How does a binder recognize a surface where carboxylates lie beside greasy side chains and exposed backbone? Acidic groups need polar partners if they give up water, while nonpolar patches need close cover. This is the problem posed by our target, a lipoyl-binding domain-containing protein from Brevibacillus, and the binder is a nanobody. All structures and outcomes here are computed, with each effect judged by comparing modelled interfaces rather than by experiment.

Target sequence: MVLKDEIIARLAGTIQQISCQTGEYVQEGETLFVLVSQEGETIPVISRVSGKVGELEVELGEDVIAGMILTVVYME

Starting nanobody: EVQLVESGGGLVQAGESLRLSCAASGSISNIRRMGWYRQPPGKQREGVAAIYSNGRTVYAESVKGRFAISKANAKNTVYLQMNSLRPEDTAVYYCKVVQRNRSYWGQGTQVTVSS

Numbering is sequential along each chain, not by an antibody scheme. The target offers an acidic stretch (E55, E57, E59, E62, D63) and a nonpolar loop from I65 to I69. The nanobody initially meets the acids with R32, R33, K96, R100 and S103, helped by framework Y37 and G47, and meets the loop with Y52, R56 and V58 of CDR2. Mutations are always in the nanobody. Each design is built on and compared with the reference, the best design so far.

We begin in CDR3 with N101→S and S103→I. N101 grazes target E55 and L56, and S103 hydrogen-bonds to target E59. Predicted binding is unchanged, so the reference stays. I103 lies along target residues 57 to 59, while the nanobody's R100 loses its salt bridge to target E55. Gains and losses may simply cancel.

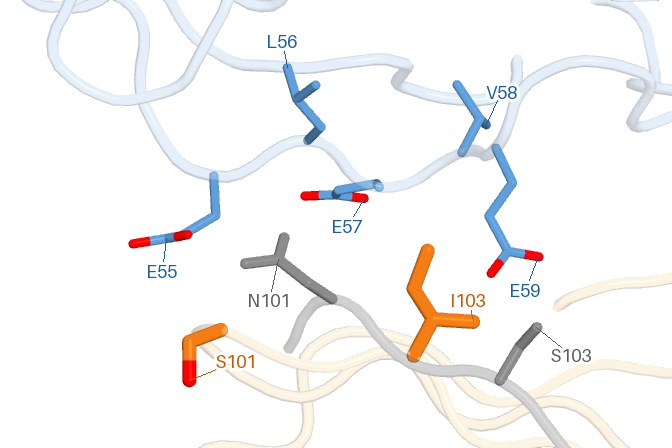
N101→S and S103→I beside target E55 to E59, with old side chains gray, new ones orange and target residues blue. The close-ups each come from a single predicted structure, whose polar contacts are dashed; the description keeps to bonds found in a majority of the models.

In CDR2, Y52 rests on target I69 and hydrogen-bonds to its backbone, whereas Y59 only brushes target I65. With Y52→F and Y59→N, predicted binding is far weaker. The complex can no longer be modelled reliably. Loss of the Y52 hydroxyl is a plausible cause, though the two mutations are not separated.

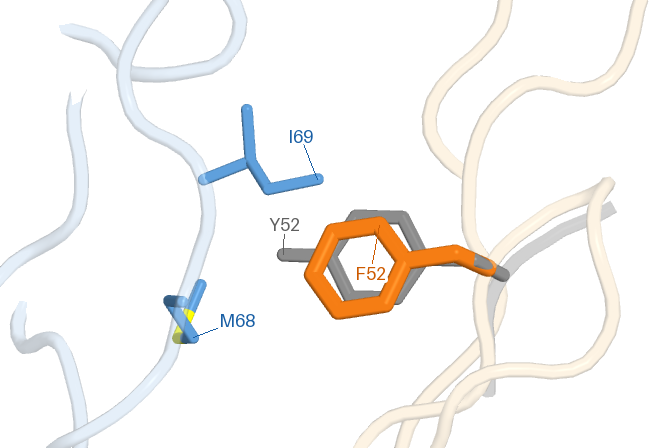
Y52→F near target M68 and I69.

Next, N101→P alone replaces the asparagine at the fringe of target E55 and L56. This is predicted to be beneficial, and the design becomes the reference. Proline itself hardly reaches target E59. Elsewhere, the nanobody's R56 gains a salt bridge to target E6 and its V58 meets target M68, while two framework hydrogen bonds disappear. Proline restricts the backbone, so it may work by shaping CDR3.

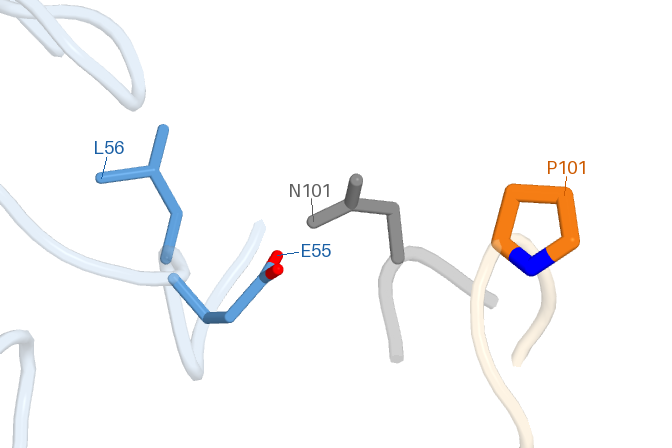
N101→P near target E55 and L56.

Y59→Q changes a tyrosine that skims target I65 and A66. The mutation is predicted to be neutral and is not kept. Glutamine makes similarly faint contact with I65, suggesting that the ring contributes little.

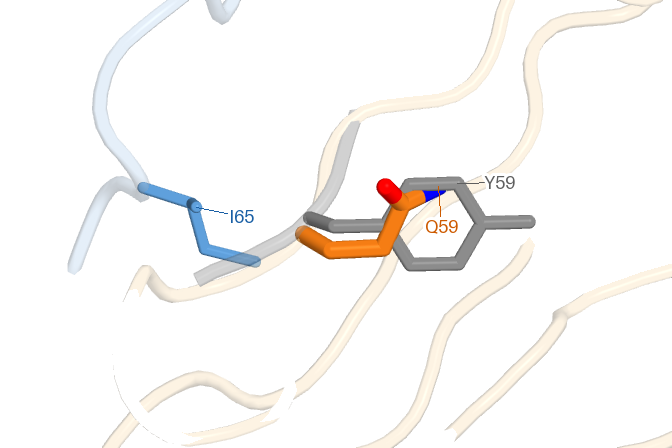
Y59→Q beside target I65.

Now take N54→S with R56→Y in CDR2. N54 has no lasting contact, but R56 pairs with target E6, hydrogen-bonds to the backbone of target G67 and leans on target I69. Predicted binding is stronger, and both mutations enter the reference. S54 stays clear of the target. Y56 gives up the salt bridge, keeps the hydrogen bond and covers both G67 and I69. Glycine leaves backbone exposed for a flat ring to lie on, making tyrosine the likelier contributor.

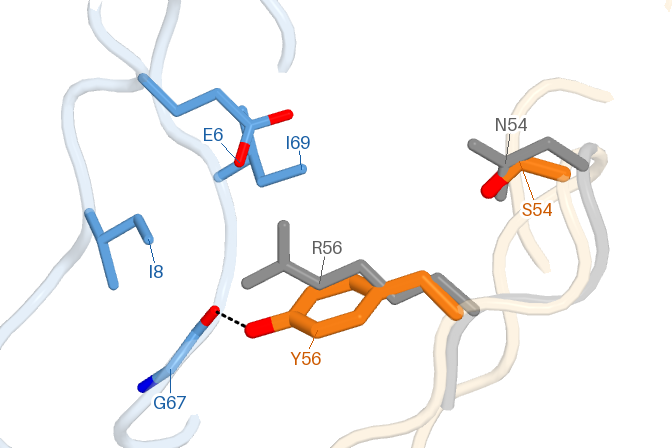
R56→Y and N54→S with target E6, G67 and I69.

R32 in CDR1 forms salt bridges with target E55 and E57. The mutation R32→W is predicted to be strongly deleterious, so arginine stays. Tryptophan lies against E57 and hydrogen-bonds to it, but a neutral ring apparently cannot replace a cation between two carboxylates.

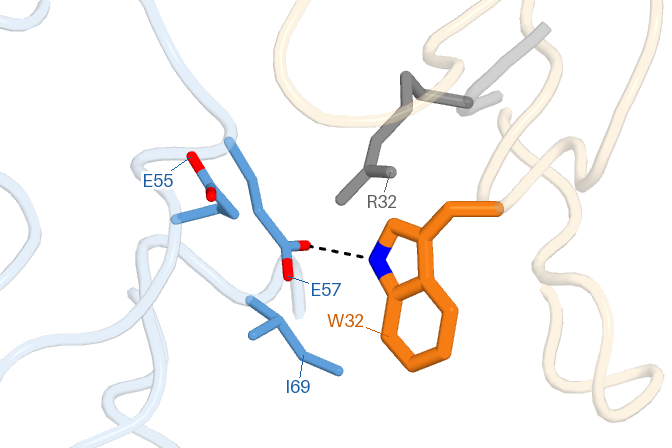
R32→W with target E55, E57 and I69.

R32→Y replaces the same bridging arginine, this time with A50→F in CDR2, where alanine scarcely reaches target I65. Predicted binding is greatly reduced. Y32 touches E57 without an ion pair, and F50 packs against target I65 and M68. The lost salt bridges could account for the result, leaving the value of F50 unknown.

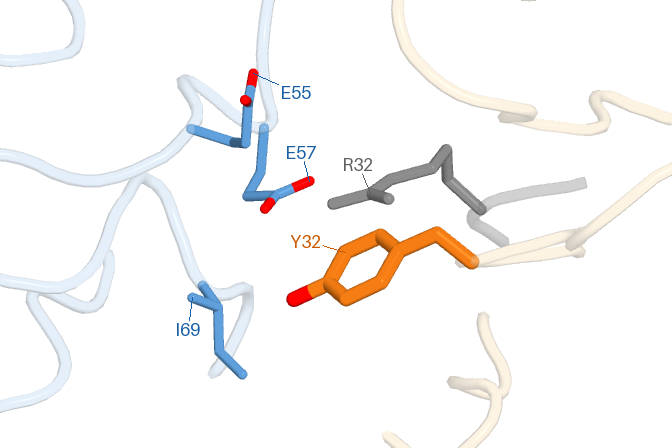
R32→Y with target E55, E57 and I69.

Another design joins R32→W to S103→L, changing the partners of target E55 and E57 and of target E59, respectively. Here predicted binding is much weaker. W32 behaves as before, L103 rests on E59, and the nanobody's R100 now pairs with E57. That substitute salt bridge seems unable to make up for R32.

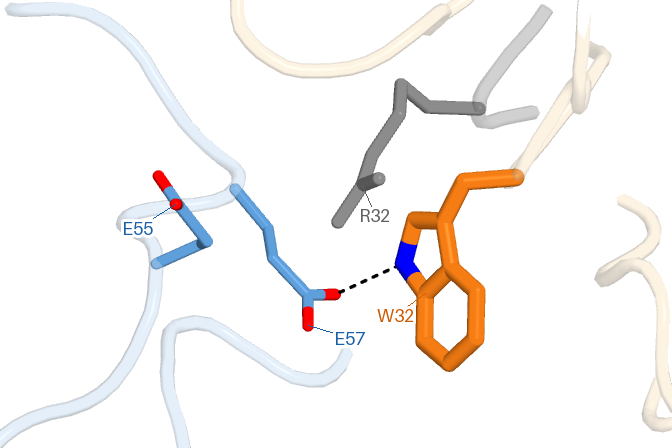
R32→W beside target E55 and E57.

Back in CDR2, Y56 covers target G67 and I69, and V58 sits against target I65, G67 and M68. Combining Y56→S with V58→L reduces predicted binding. Serine makes no persistent contact, and leucine keeps G67 and M68 but loses I65. Both leave the loop less covered, so either could be responsible.

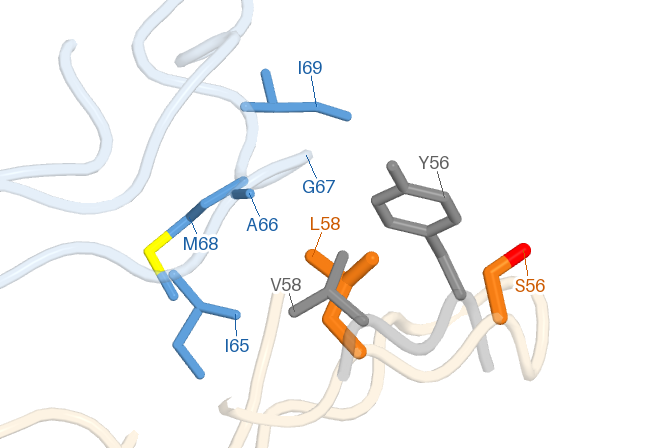
Y56→S and V58→L along target I65 to I69.

Y59→F and K96→I alter a marginal neighbour of target I65 and A66 and a CDR3 lysine paired with target E62. The pair is predicted to be deleterious. F59 remains peripheral, and I96 loses touch with the target. Since position 59 tolerated glutamine, the missing salt bridge is the more probable cause.

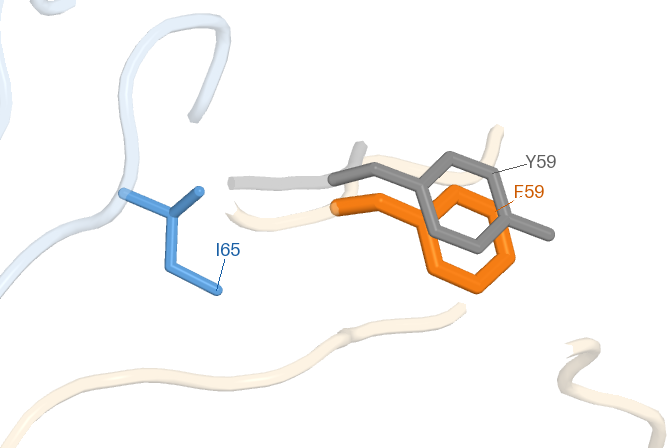
Y59→F beside target I65.

With Y56→N, only the ring lying over target G67 and I69 is replaced. Predicted binding is far weaker. Asparagine holds neither the packing nor the backbone hydrogen bond. Like serine, it is probably too short to reach where arginine and tyrosine both do.

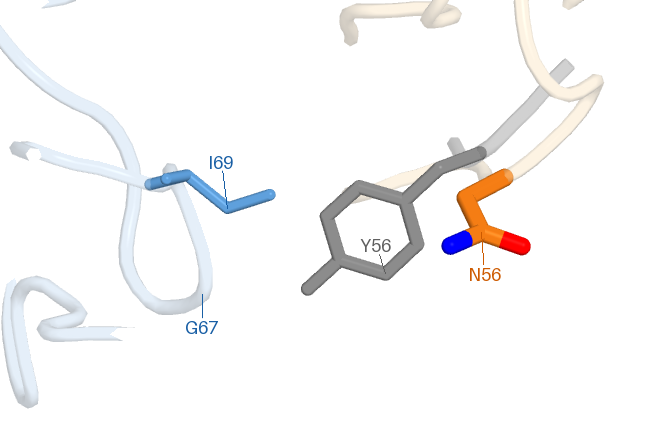
Y56→N with target G67 and I69.

S29→Y enlarges a CDR1 residue that has no regular partner on the target. Predicted binding is unchanged, and serine stays. Tyrosine finds no partner either, so the added bulk presumably lies outside the interface.

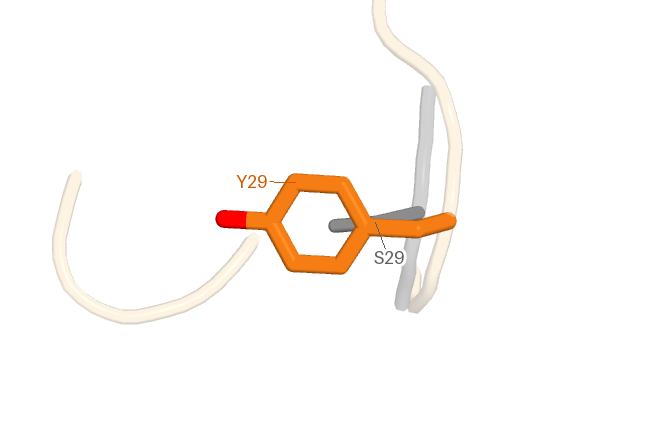
S29→Y, with no target residue near enough to draw.

Consider R100→L with P101→I. In the current reference, R100 has no settled contact and P101 just grazes target E59. Predicted binding is reduced. L100 makes no steady contact and I101 is as marginal as proline, so contacts do not explain the result. Losing proline's backbone constraint might.

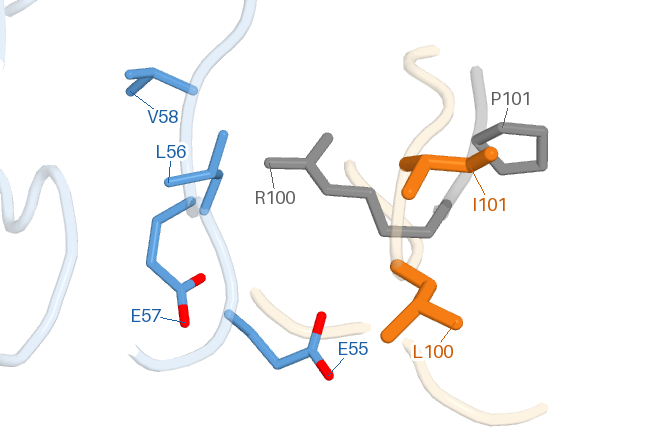
R100→L and P101→I near target E55 to V58.

Y59→V and P101→N change two residues at the rim, one by target I65 and A66 and the other by target E59. Together they give weaker predicted binding. V59 barely meets I65, and N101 stays off the target. This design undoes the earlier proline gain, which is the simplest explanation.

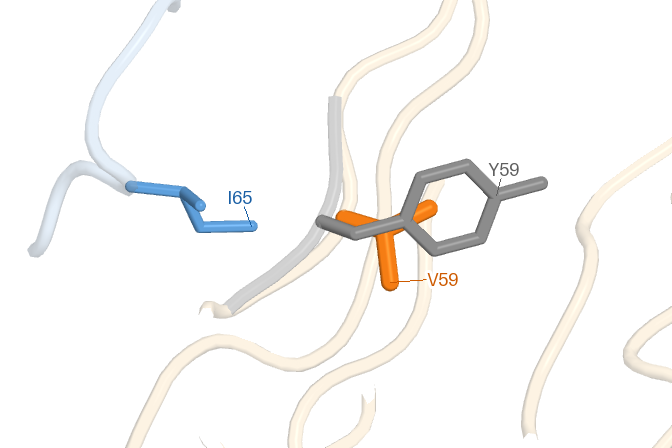
Y59→V beside target I65.

R100→S with S103→R moves a charge along CDR3, from an unengaged position to the one that hydrogen-bonds to target E59. The exchange is predicted to be neutral and is not retained. S100 skims target E55, while R103 forms salt bridges with target E59 and E62 and hydrogen-bonds to the backbone of target E57. Exposed ion pairs may earn little more than they cost in lost hydration.

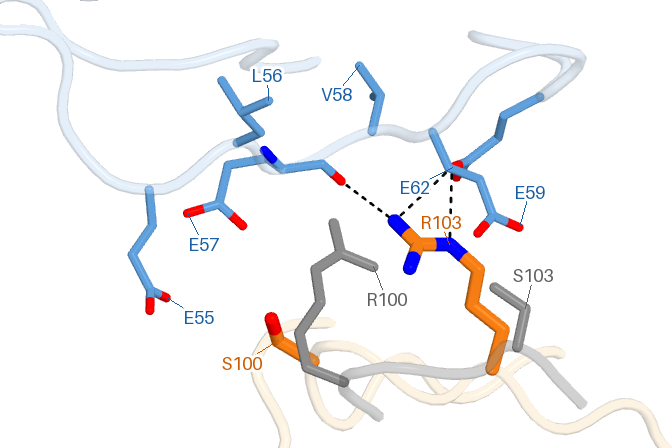
R100→S and S103→R with target E55 to E59 and E62.

R33 in CDR1 pairs with target E62, hydrogen-bonds to the backbone of target E57 and touches target M68. R33→Y is combined with V58→I, where valine contacts target I65, G67 and M68. Predicted binding is greatly reduced. Y33 hydrogen-bonds to E62 and still touches M68. I58 keeps valine's partners, but the nanobody's Y56 no longer packs on G67. Crowding by the rigid ring or the larger isoleucine is possible, though the cause is unresolved.

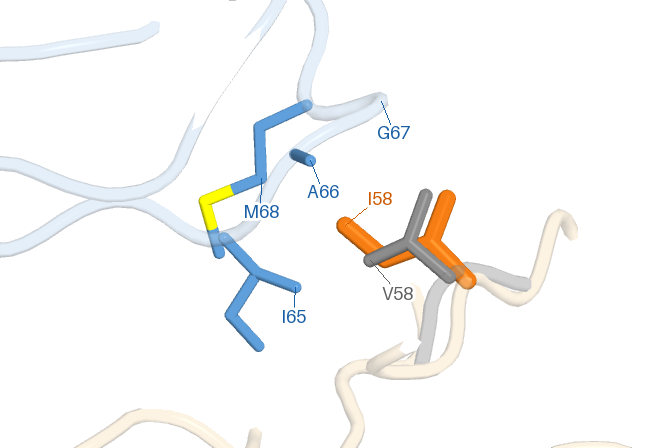
V58→I against target I65 to M68.

R33→M and R100→L replace two arginines, the first engaged with target E57, E62 and M68 and the second idle. Predicted binding is improved, and this design becomes the reference. M33 has no stable target contact, and L100 packs on target E55. The nanobody's Y37 now hydrogen-bonds to and packs on E62, and its R32 lies against E57. The R33 salt bridge is therefore dispensable here, perhaps because neighbours settle in more closely without it. Neither mutation can take sole credit.

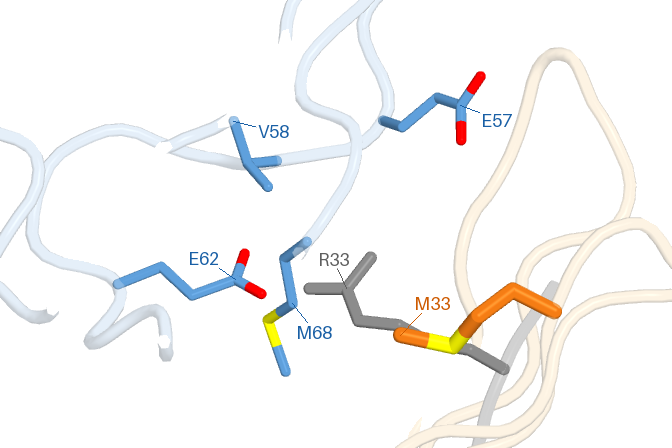
R33→M with target E57, V58, E62 and M68.

R32 now bridges target E6 and E57, with L100 resting on target E55. Introducing R32→N and L100→M is predicted to be strongly deleterious. N32 hardly reaches E57, while M100 contacts both E55 and E57. As with the aromatic replacements, losing the charge at position 32 probably dominates.

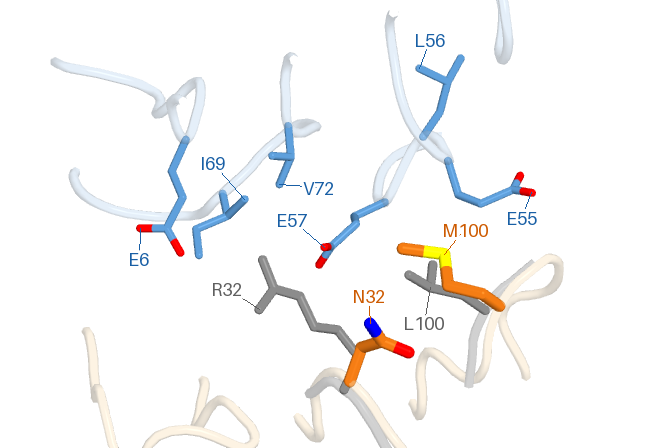
R32→N and L100→M with target E6, E55 and E57.

R32→K and Y52→F are conservative changes to the residue bridging target E6 and E57 and the one hydrogen-bonded to the backbone of target I69. Predicted binding is much weaker. No dependable binding geometry emerges, just as in the other design containing F52. That points to the missing hydroxyl, and leaves open whether lysine could serve at position 32.

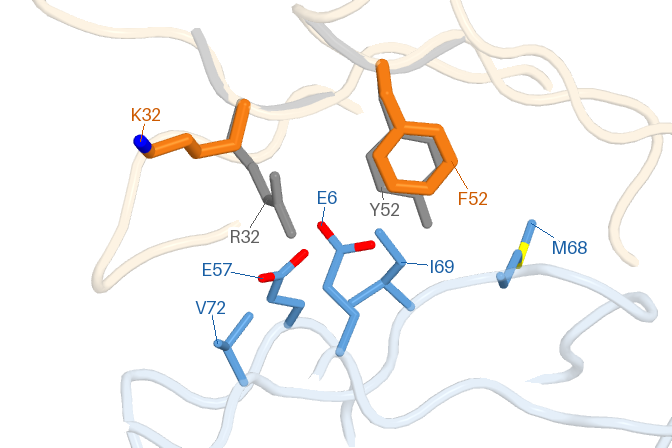
R32→K and Y52→F laid onto the reference pose, with target E6, E57 and I69.

The best design overall carries R33→M, N54→S, R56→Y, R100→L and N101→P. Its interface is modelled with confidence, and its predicted binding is far stronger than that of the starting nanobody.

Final sequence: EVQLVESGGGLVQAGESLRLSCAASGSISNIRMMGWYRQPPGKQREGVAAIYSSGYTVYAESVKGRFAISKANAKNTVYLQMNSLRPEDTAVYYCKVVQLPRSYWGQGTQVTVSS

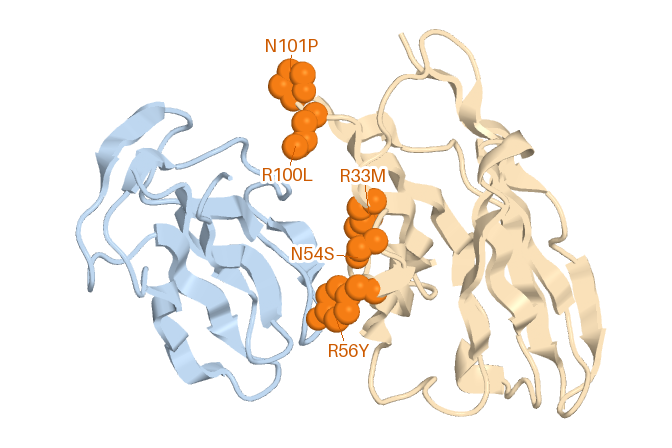
The final complex, with the target pale blue, the nanobody pale orange and side chains that differ from the start as orange spheres.

What does this target want? On its acidic side, the predictions favor a few well-placed cations over many: arginine at nanobody position 32, reaching target E57 and a second glutamate, and probably lysine at 96, facing target E62. Framework Y37 and G47 add hydrogen bonds to target E62 and D63. On the nonpolar loop, they favor tyrosines at 52 and 56, which combine packing with hydrogen bonds to the backbone of target I69 and G67, with a compact valine at 58. Proline is preferred at 101, and methionine at 33 with leucine at 100 is favored as a pair.

The predictions argue against neutral residues at 32 and short polar ones at 56. Less certainly, because these mutations never appear alone, they also disfavor removing the Y52 hydroxyl, losing the K96 charge or enlarging V58. The substitutions at 29, 59 and 103 offer no predicted gain, even where they add contacts.